Substitutions in a nanobody against a Methanobrevibacter transcriptional activator

The target was a transcriptional activator from Methanobrevibacter, or possibly one domain of it: MQIQDKIIPDQKIAVINYKGPISDLEVLLSKLMDWVETEEIKTIGEPFIIYYSPRHSVNQGDAVFDVGIAIEGNAQAKDIIKTADLFEHGVLSGIHEGSIDNILDSYDTMVKVAQENNYDIIGSPTEVLVKNIHNADSEEEYITEIRLPIIKM

The starting binder was a 123-residue nanobody (VHH): EVQLLESGGGEVQPGGSLRLSCAASGFTISRYVMSWYRQAPGKQREWVSTIYFDGSTYYAESVKGRFTISRDNAKNTLYLQMSSLRAEDTAVYYCARLKGLYFSNDLDNADVWGQGTLVTVKP

This is the structural model for those sequences.
């Protein structure tokens, strides 16, 4: 597993705030990407998910999470899609390859790395959908970047 | 229980100064992104300033250079030092704890709000 610390810059984002079953994620992603295409929004990087509910329990009823993407310029909010400003922050970044079924093992590995480097893990994790069902041929090709916000102690 | 309690509002002359306080209980403010918002009569609540948990600060353009957000982690208290106050600064000021790492004028990005404190800048 590739793990590194990095700085996420200030950026504009478009987000959908959601409370409901995690199975609704694909519909929310489609709404976001349809808006991007229809409004001809220039995007930066890949879609992401921010989990406010504990990551281990998101499949156990309703979860609280955001679906988002970084954008260039100013865009008008529309329906459930809102725009916001993401603050510059440090993260521990880990690349999870393959199916998300074992993603918690990657989280455990990253927590150990944070402890070894005396990093304080804060805030909510972000999963960046580098390769997923929309741009990969199989689950074996899925790539998810896990971002854990940190403060170096 | 999680609570935010604002204080320090009042009446002030144009060009004057006030310091708002927000006492937090039930959580540690340094582990969250904390913000000030304000709502003028008849207007939507708007973002004013944010302090990130690493101490970095951000300001709305309308208050930049006049307002300073800070915190005292030992007292678990957020502050807003306001100076060079203008009539358009008249509003109820709210402190808020943000859910994530971003802000917007949409109130859904905060999960805890204070009751607010009124600031009136006299004409």
């Amino acid at each position: 597993m590739q793990i590194q610390d990095k700085i996420i810059p200030d950026q504009k984002i478009a987000v959908i705030n959601y409370k409901g079953p995690i199975s609704d994620l694909e519909v929310l992603l489609s709404k976001l990407m349809d808006w991007v295409e229809t409004e001809e929004i220039k995007t930066i990087g890949e879609p992401f998910i921010i989990y406010y509910s504990p990551r281990h329990s998101v499949n156990q009823g309703d979860a609280v999470f955001d679906v988002g993407i970084a954008i260039e310029g100013n865009a008008q909010a529309k329906d459930i899609i809102k725009t916001a400003d993401l603050f510059e922050h440090g993260v521990l970044s880990g690349i999870h390859e393959g199916s998300i079924d074992n993603i918690l093992d990657s989280y455990d590995t990253m927590v150990k790395v944070a402890q070894e480097n005396n990093y304080d893990i804060i805030g909510s994790p972000t999963e960046v959908l580098v390769k997923n069902i929309h741009n990969a041929d199989s689950e074996e090709e899925y790539i998810t970047e896990i971002r854990l916000p940190i403060i170096k102690m | 229980e999680v609570q935010l309690l604002e204080s320090g509002g009042g009446e002030v002359q144009p060009g004057g100064s006030l310091r708002l306080s927000c006492a937090a209980s039930g959580f540690t403010i340094s582990r969250y992104v904390m913000s000030w918002y304000r709502q003028a009569p008849g207007k939507q609540r708007e973002w004013v300033s944010t302090i990130y948990f690493d101490g970095s600060t951000y300001y709305a353009e309308s208050v930049k250079g006049r307002f300073t957000i800070s915190r005292d982690n030992a007292k678990n208290t957020l502050y807003l030092q306001m100076s060079s106050l203008r009539a358009e600064d008249t509003a109820v000021y709210y402190c808020a704890r943000l859910k994530g790492l971003y802000f917007s004028n949409d109130l859904d990005n905060a999960d805890v709000w204070g009751q607010g404190t009124l600031v009136t800048v006299k004409p």

The site lay mostly on the target's strands. At the start, binder Tyr102 in CDR3 sat on a largely hydrophobic patch around target Val15 and Leu86, while its neighbours paired backbone to backbone with target Asp85 and Phe87. CDR2 covered target Phe87, His89, Ile122 and Ile151. Salt bridges joined binder Arg31 to target Asp120, and binder Asp106 and Asp108 to target Lys82.

All structures and binding changes here came from computed models of the interface, not from measurements. Numbering is sequential along each chain rather than by an antibody scheme, and "the baseline" means the best design at the time.

1. The first step combined Lys99Pro and Phe103Ile in CDR3. Lys99 had rested against target Tyr52, and Phe103 had touched target Asp85 and Phe87 while pairing with the Asp85 backbone. From the model, one would expect this variant to bind more tightly than the starting design, and it became the baseline. Pro99 kept the contact with target Tyr52 and added a hydrogen bond from its backbone to target Ser124. Ile103 retained the backbone pairing and still touched target Phe87, which gained packing from binder Trp47 and a hydrogen bond to its backbone from binder Tyr52. Proline may have stiffened the loop, and isoleucine suits an extended backbone, but neither substitution could be credited alone.

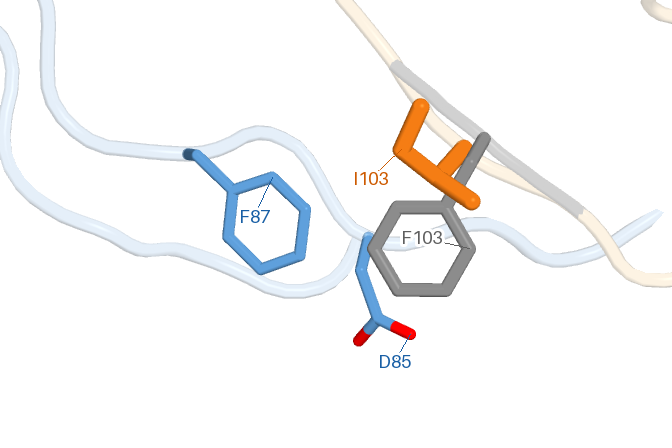
Phe103Ile beside target Asp85 and Phe87, with the old side chain in gray, the new one in orange and the target's residues in blue. These views use one predicted model apiece and draw its polar contacts as dashes; only those that persist from model to model count as bonds in the text.

2. Phe53Ile in CDR2 was paired with Tyr102Asp in CDR3. Phe53 had lain against target Ile122, Pro149 and Ile151. Tyr102 had contacted target Ile13, Val15, Ile50, Asp66, Ala84 and Leu86, with hydrogen bonds to Asn17 and Asp66. Compared with the baseline, the pair produced far looser predicted binding and was dropped. The variant could not be placed reliably on the target. A carboxylate in a greasy patch beside target Asp66 was a plausible problem, though the loss could have come from either substitution.

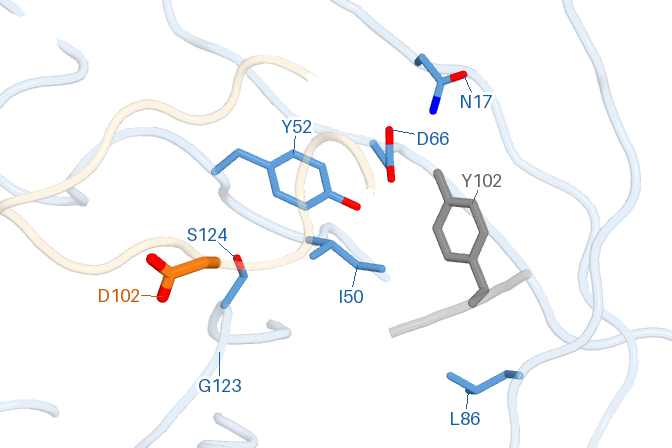
Tyr102Asp, overlaid on the earlier design's pose, among target residues including Asn17, Ile50, Asp66 and Leu86.

3. Leu101Asn changed a CDR3 residue that had nestled against target His89 and Pro149. If I had to sum up the prediction briefly, it would be "much worse", so leucine stayed. No trustworthy binding geometry emerged. Asparagine is close to leucine in size but polar, which suggested that this spot needed a hydrophobic side chain.

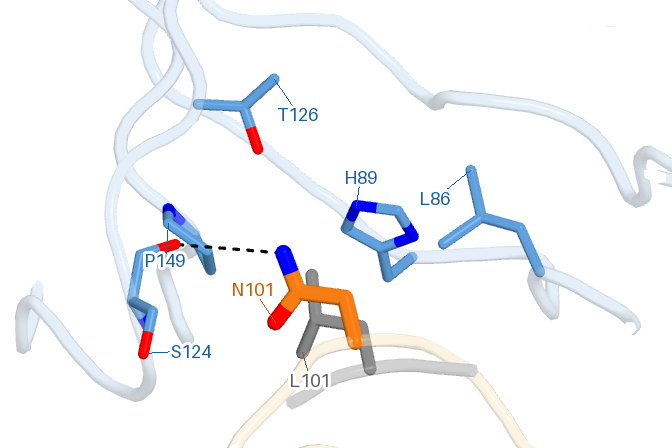
Leu101Asn with target Leu86, His89, Ser124, Thr126 and Pro149.

4. Phe53Ile was tried alone, replacing the CDR2 ring that had covered target Ile122, Pro149 and Ile151. With this substitution, the complex was predicted to be far less stable than the baseline's, and Phe53 was retained. The modelled placement was too uncertain to give new contacts. Hydrophobic character alone was apparently insufficient, perhaps because a shorter, branched side chain could not span the surface as the flat ring had. This also meant that step 2 could not be blamed specifically on Tyr102Asp.

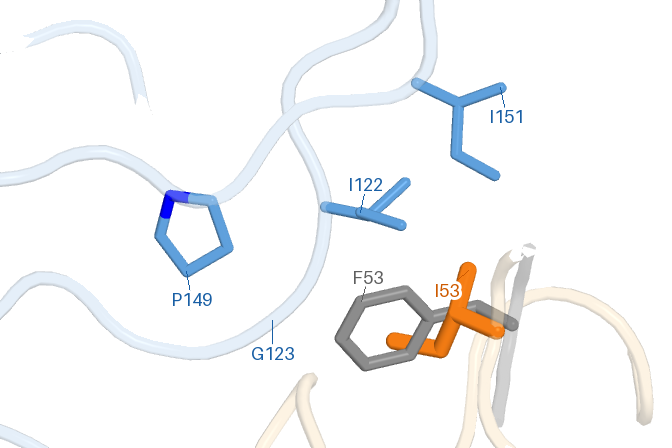
Phe53Ile, overlaid on the earlier design's pose, with target Ile122, Gly123, Pro149 and Ile151.

5. Ile103Tyr altered the CDR3 residue that had paired with the backbone of target Asp85 and leaned on target Phe87. One would expect this variant to bind much more weakly than the baseline, and it was set aside. It had no dependable modelled orientation. Phenylalanine had fitted here in the starting design, so ring size alone was an incomplete explanation. The added hydroxyl may have been hard to accommodate, or the loop containing Pro99 may have been less accepting of a ring.

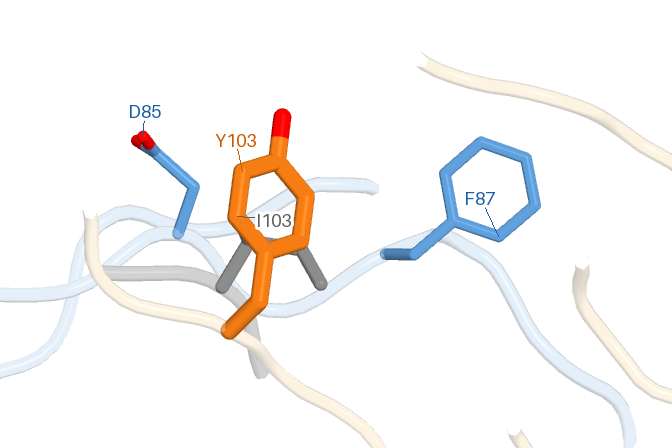
Ile103Tyr next to target Asp85 and Phe87.

6. Tyr102Asn and Asp106Tyr were made together in CDR3. Tyr102 had filled the patch around target Val15 and Leu86 and hydrogen-bonded to target Asn17 and Asp66, while Asp106 had formed a salt bridge with target Lys82. These substitutions produced far looser computed binding than the baseline and were discarded. The model did not settle on a convincing complex. Asparagine probably could not replace the ring's packing, and tyrosine at 106 removed a charge complementary to the lysine, but the two effects were not separated.

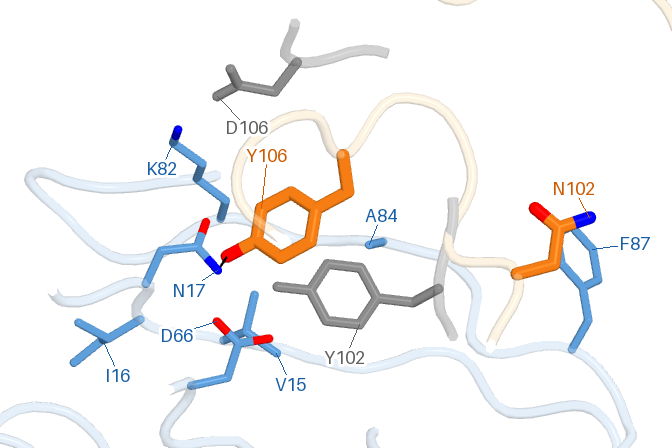
Tyr102Asn and Asp106Tyr with target residues including Val15, Asn17, Asp66, Lys82 and Ala84.

7. Asp54Ser in CDR2 came with Asp106Glu in CDR3. Asp54 had only grazed target Ile151, and Asp106 had held its salt bridge to target Lys82. In a word, the prediction was "neutral", and the baseline stood. Ser54 remained at the fringe of the interface. Glu106 no longer made the salt bridge, but lay along target Lys82 and Thr83 and hydrogen-bonded to the backbone and side chain of Thr83. Binder Leu107 also met target Asn17. These new contacts brought no clear net benefit in this combination.

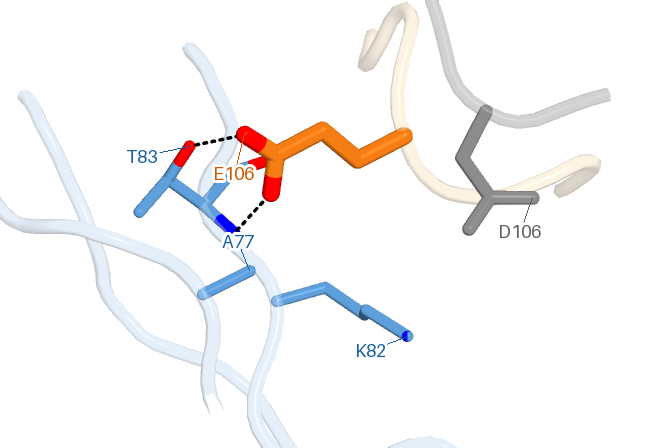
Asp106Glu near target Ala77, Lys82 and Thr83.

8. Pro99Ser and Ser104Met were both in CDR3. Pro99 had touched target Tyr52 and bonded through its backbone to target Ser124, and Ser104 had sat against target Ala84. Once the binder acquired both, the modelled complex was much less stable than the baseline's, so neither was kept. There was no reliable structure to inspect. Serine may have loosened the loop, or methionine may have been too large so close to the target strand.

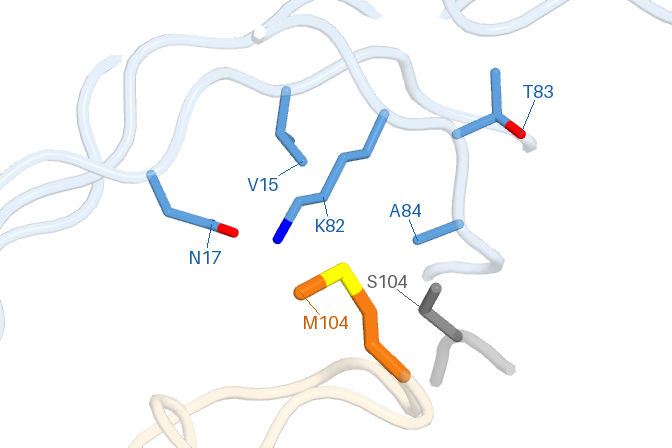
Ser104Met with target Val15, Asn17, Lys82, Thr83 and Ala84.

9. Asp106Glu was made by itself, lengthening the CDR3 side chain that had paired with target Lys82. On the computed result, one would expect tighter binding than the baseline, and the substitution was carried forward. As in step 7, Glu106 traded the salt bridge for packing and hydrogen bonds at target Thr83, still touching Lys82, and binder Leu107 reached target Asn17. The extra methylene probably brought the carboxylate within range of the threonine. The contacts did not explain why the same gains had left step 7 level.

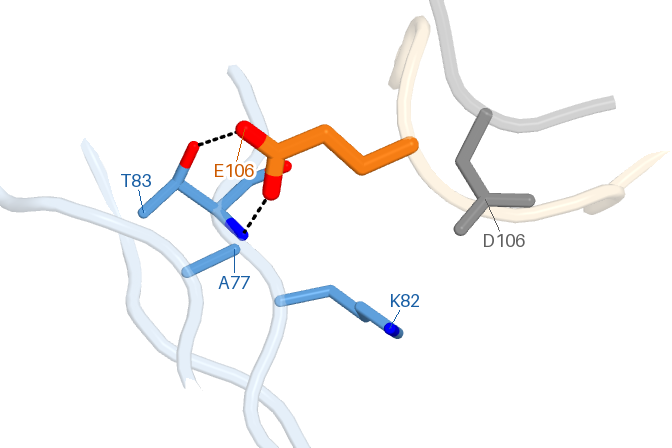
Asp106Glu alongside target Ala77, Lys82 and Thr83.

10. Tyr58Lys replaced a CDR2 ring that had rested on target Phe87. It produced roughly equivalent predicted binding to the baseline, and Tyr58 stayed. Lys58 still touched target Phe87 and formed a salt bridge with target Asp10. Elsewhere, binder Phe53 reached target Gly123 and binder Leu101 paired with the backbone of target Phe87, while binder Tyr52 lost its hydrogen bond to that backbone. Gains and losses may have cancelled, and salt bridges often add little where water competes for the charges.

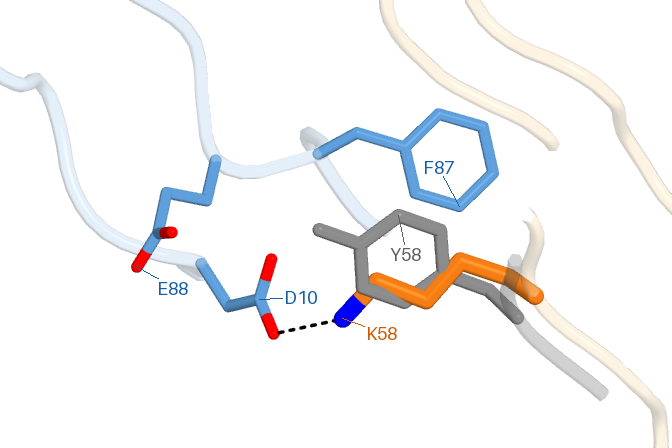
Tyr58Lys with target Asp10, Phe87 and Glu88.

11. Tyr52Leu changed the binder's CDR2 tyrosine, which had packed against target Phe87 and hydrogen-bonded to its backbone. My short summary of this prediction would be "much better", and the variant became the baseline. Leu52 kept the packing without the hydrogen bond. Binder Thr50 now touched target Phe87, binder Phe53 reached target Gly123, and binder Leu101 paired with the Phe87 backbone. The smaller side chain probably let the surrounding residues settle closer. The last two contacts had also appeared in step 10 without a benefit, so the fit around target Phe87 may have mattered more.

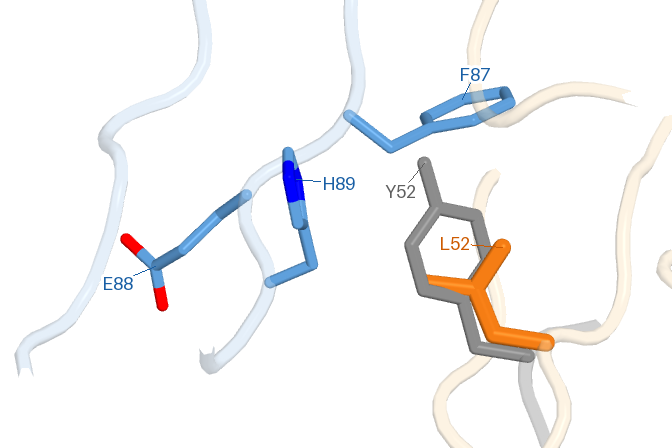
Tyr52Leu beside target Phe87, Glu88 and His89.

12. Leu101Asn was tried on this baseline, where the CDR3 leucine had touched target His89 and Pro149 and paired with the backbone of target Phe87. With asparagine in place, the complex was predicted to be far less stable, and the substitution was rejected. This time the contacts could be read: Asn101 kept the backbone bond and target His89 but lost target Pro149. Binder Phe53 also drew away from target Gly123, and binder Glu106 lost its packing against target Thr83. Together with step 3, this suggested that backbone pairing could not compensate for lost hydrophobic contact.

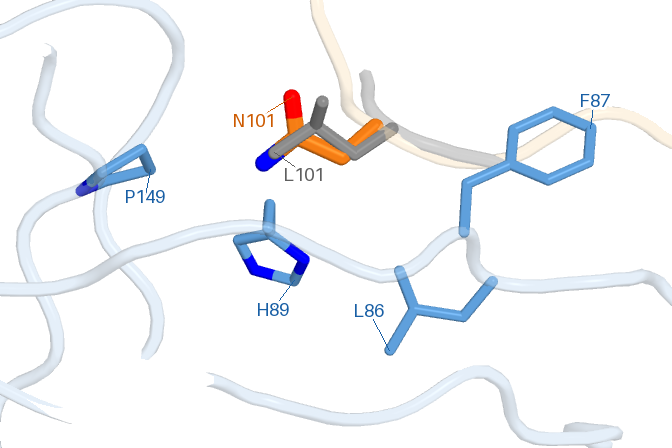
Leu101Asn with target Leu86, Phe87, His89 and Pro149.

13. Leu52Tyr and Phe53Leu changed adjacent CDR2 residues. Leu52 had contacted target Phe87, and Phe53 had spanned target Ile122, Gly123 and Ile151. One would expect this variant to bind far more weakly than the baseline, and it was not adopted. Its position on the target was unresolved. Undoing step 11 could have accounted for a large loss by itself, so the effect of leucine at 53 remained unknown, although step 4 gave reason to suspect that the ring mattered.

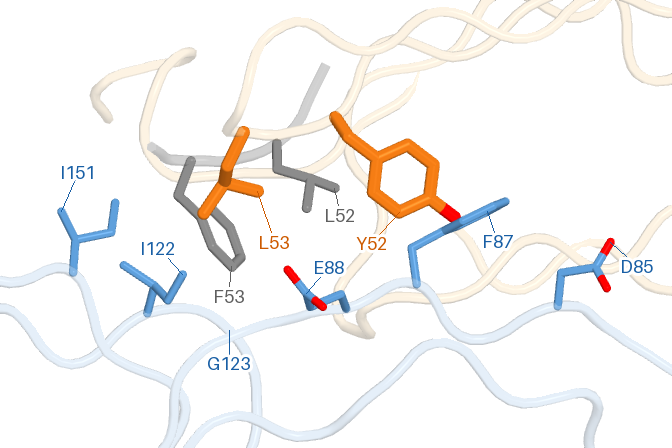
Leu52Tyr and Phe53Leu with target Asp85, Phe87, Glu88, Ile122, Gly123 and Ile151.

14. Asp54Ser was tested alone, at the CDR2 position that had just brushed target Ile151. It produced about the same computed binding as the baseline, which was left unchanged. Ser54 made similarly marginal contact, and binder Phe53 no longer touched target Gly123. Neither the aspartate's charge nor that glycine contact seemed to contribute much.

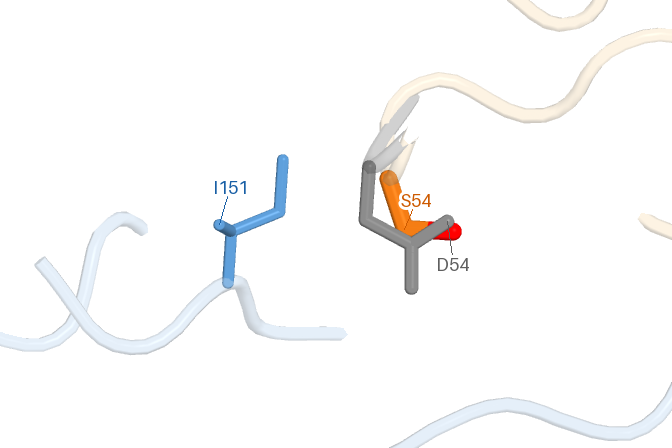
Asp54Ser near target Ile151.

15. Glu106Arg reversed the charge of the CDR3 residue that had lain along target Lys82 and hydrogen-bonded to target Thr83. With arginine there, the predicted complex was much less stable than the baseline's, and Glu106 remained. The model offered no credible arrangement of the two proteins. Repulsion from target Lys82 and loss of the carboxylate's hydrogen bonds were likely causes, possibly along with the added bulk.

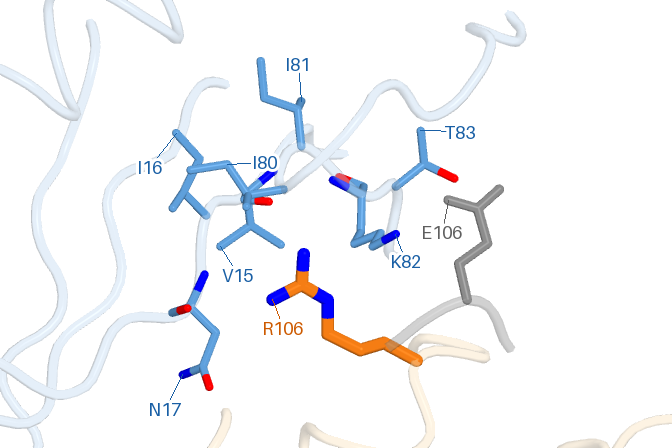
Glu106Arg, overlaid on the earlier design's pose, with target residues including Val15, Asn17, Lys82 and Thr83.

The best design came from step 11 and carried Tyr52Leu, Lys99Pro, Phe103Ile and Asp106Glu. Its interface was modelled with confidence, and it was predicted to bind far better than the starting nanobody.

Its sequence was: EVQLLESGGGEVQPGGSLRLSCAASGFTISRYVMSWYRQAPGKQREWVSTILFDGSTYYAESVKGRFTISRDNAKNTLYLQMSSLRAEDTAVYYCARLPGLYISNELDNADVWGQGTLVTVKP

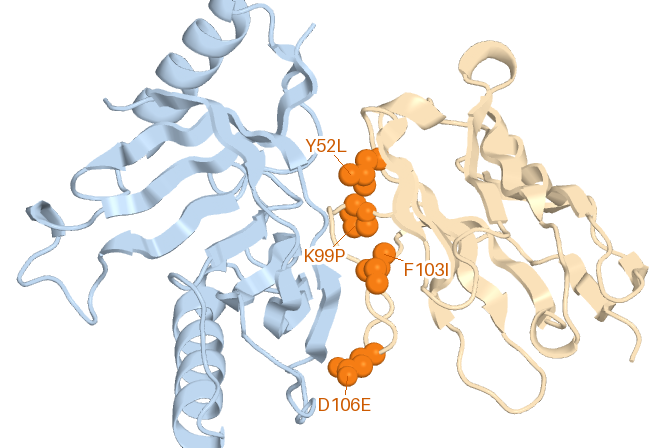
The whole final complex, with the target in pale blue, the binder in pale orange and the side chains that differ from the start as orange spheres.

Overall, the predictions favored a CDR3 that paired its backbone with target Asp85 and Phe87 and laid hydrophobic side chains alongside. That meant leucine at binder position 101, against target His89 and Pro149, and isoleucine rather than tyrosine at 103. Binder Tyr102 covered a broad hydrophobic patch and bonded to target Asp66, with rigid Pro99 and small Ser104 nearby. Those three looked worth keeping, though none was changed alone. At binder position 106, the preferred residue was an acid long enough to reach target Thr83 while staying beside Lys82.

In CDR2, the predictions favored a compact hydrophobic residue at 52, joining binder Trp47, Thr50 and Tyr58 around target Phe87, and an aromatic ring at 53 over target Ile122 and Ile151. Binder positions 54 and 58 tolerated serine and lysine, respectively. The substitutions to avoid in the binder, on these predictions, were a polar residue at 101, isoleucine in place of the ring at 53, tyrosine at 52 or 103, and a positive charge at 106.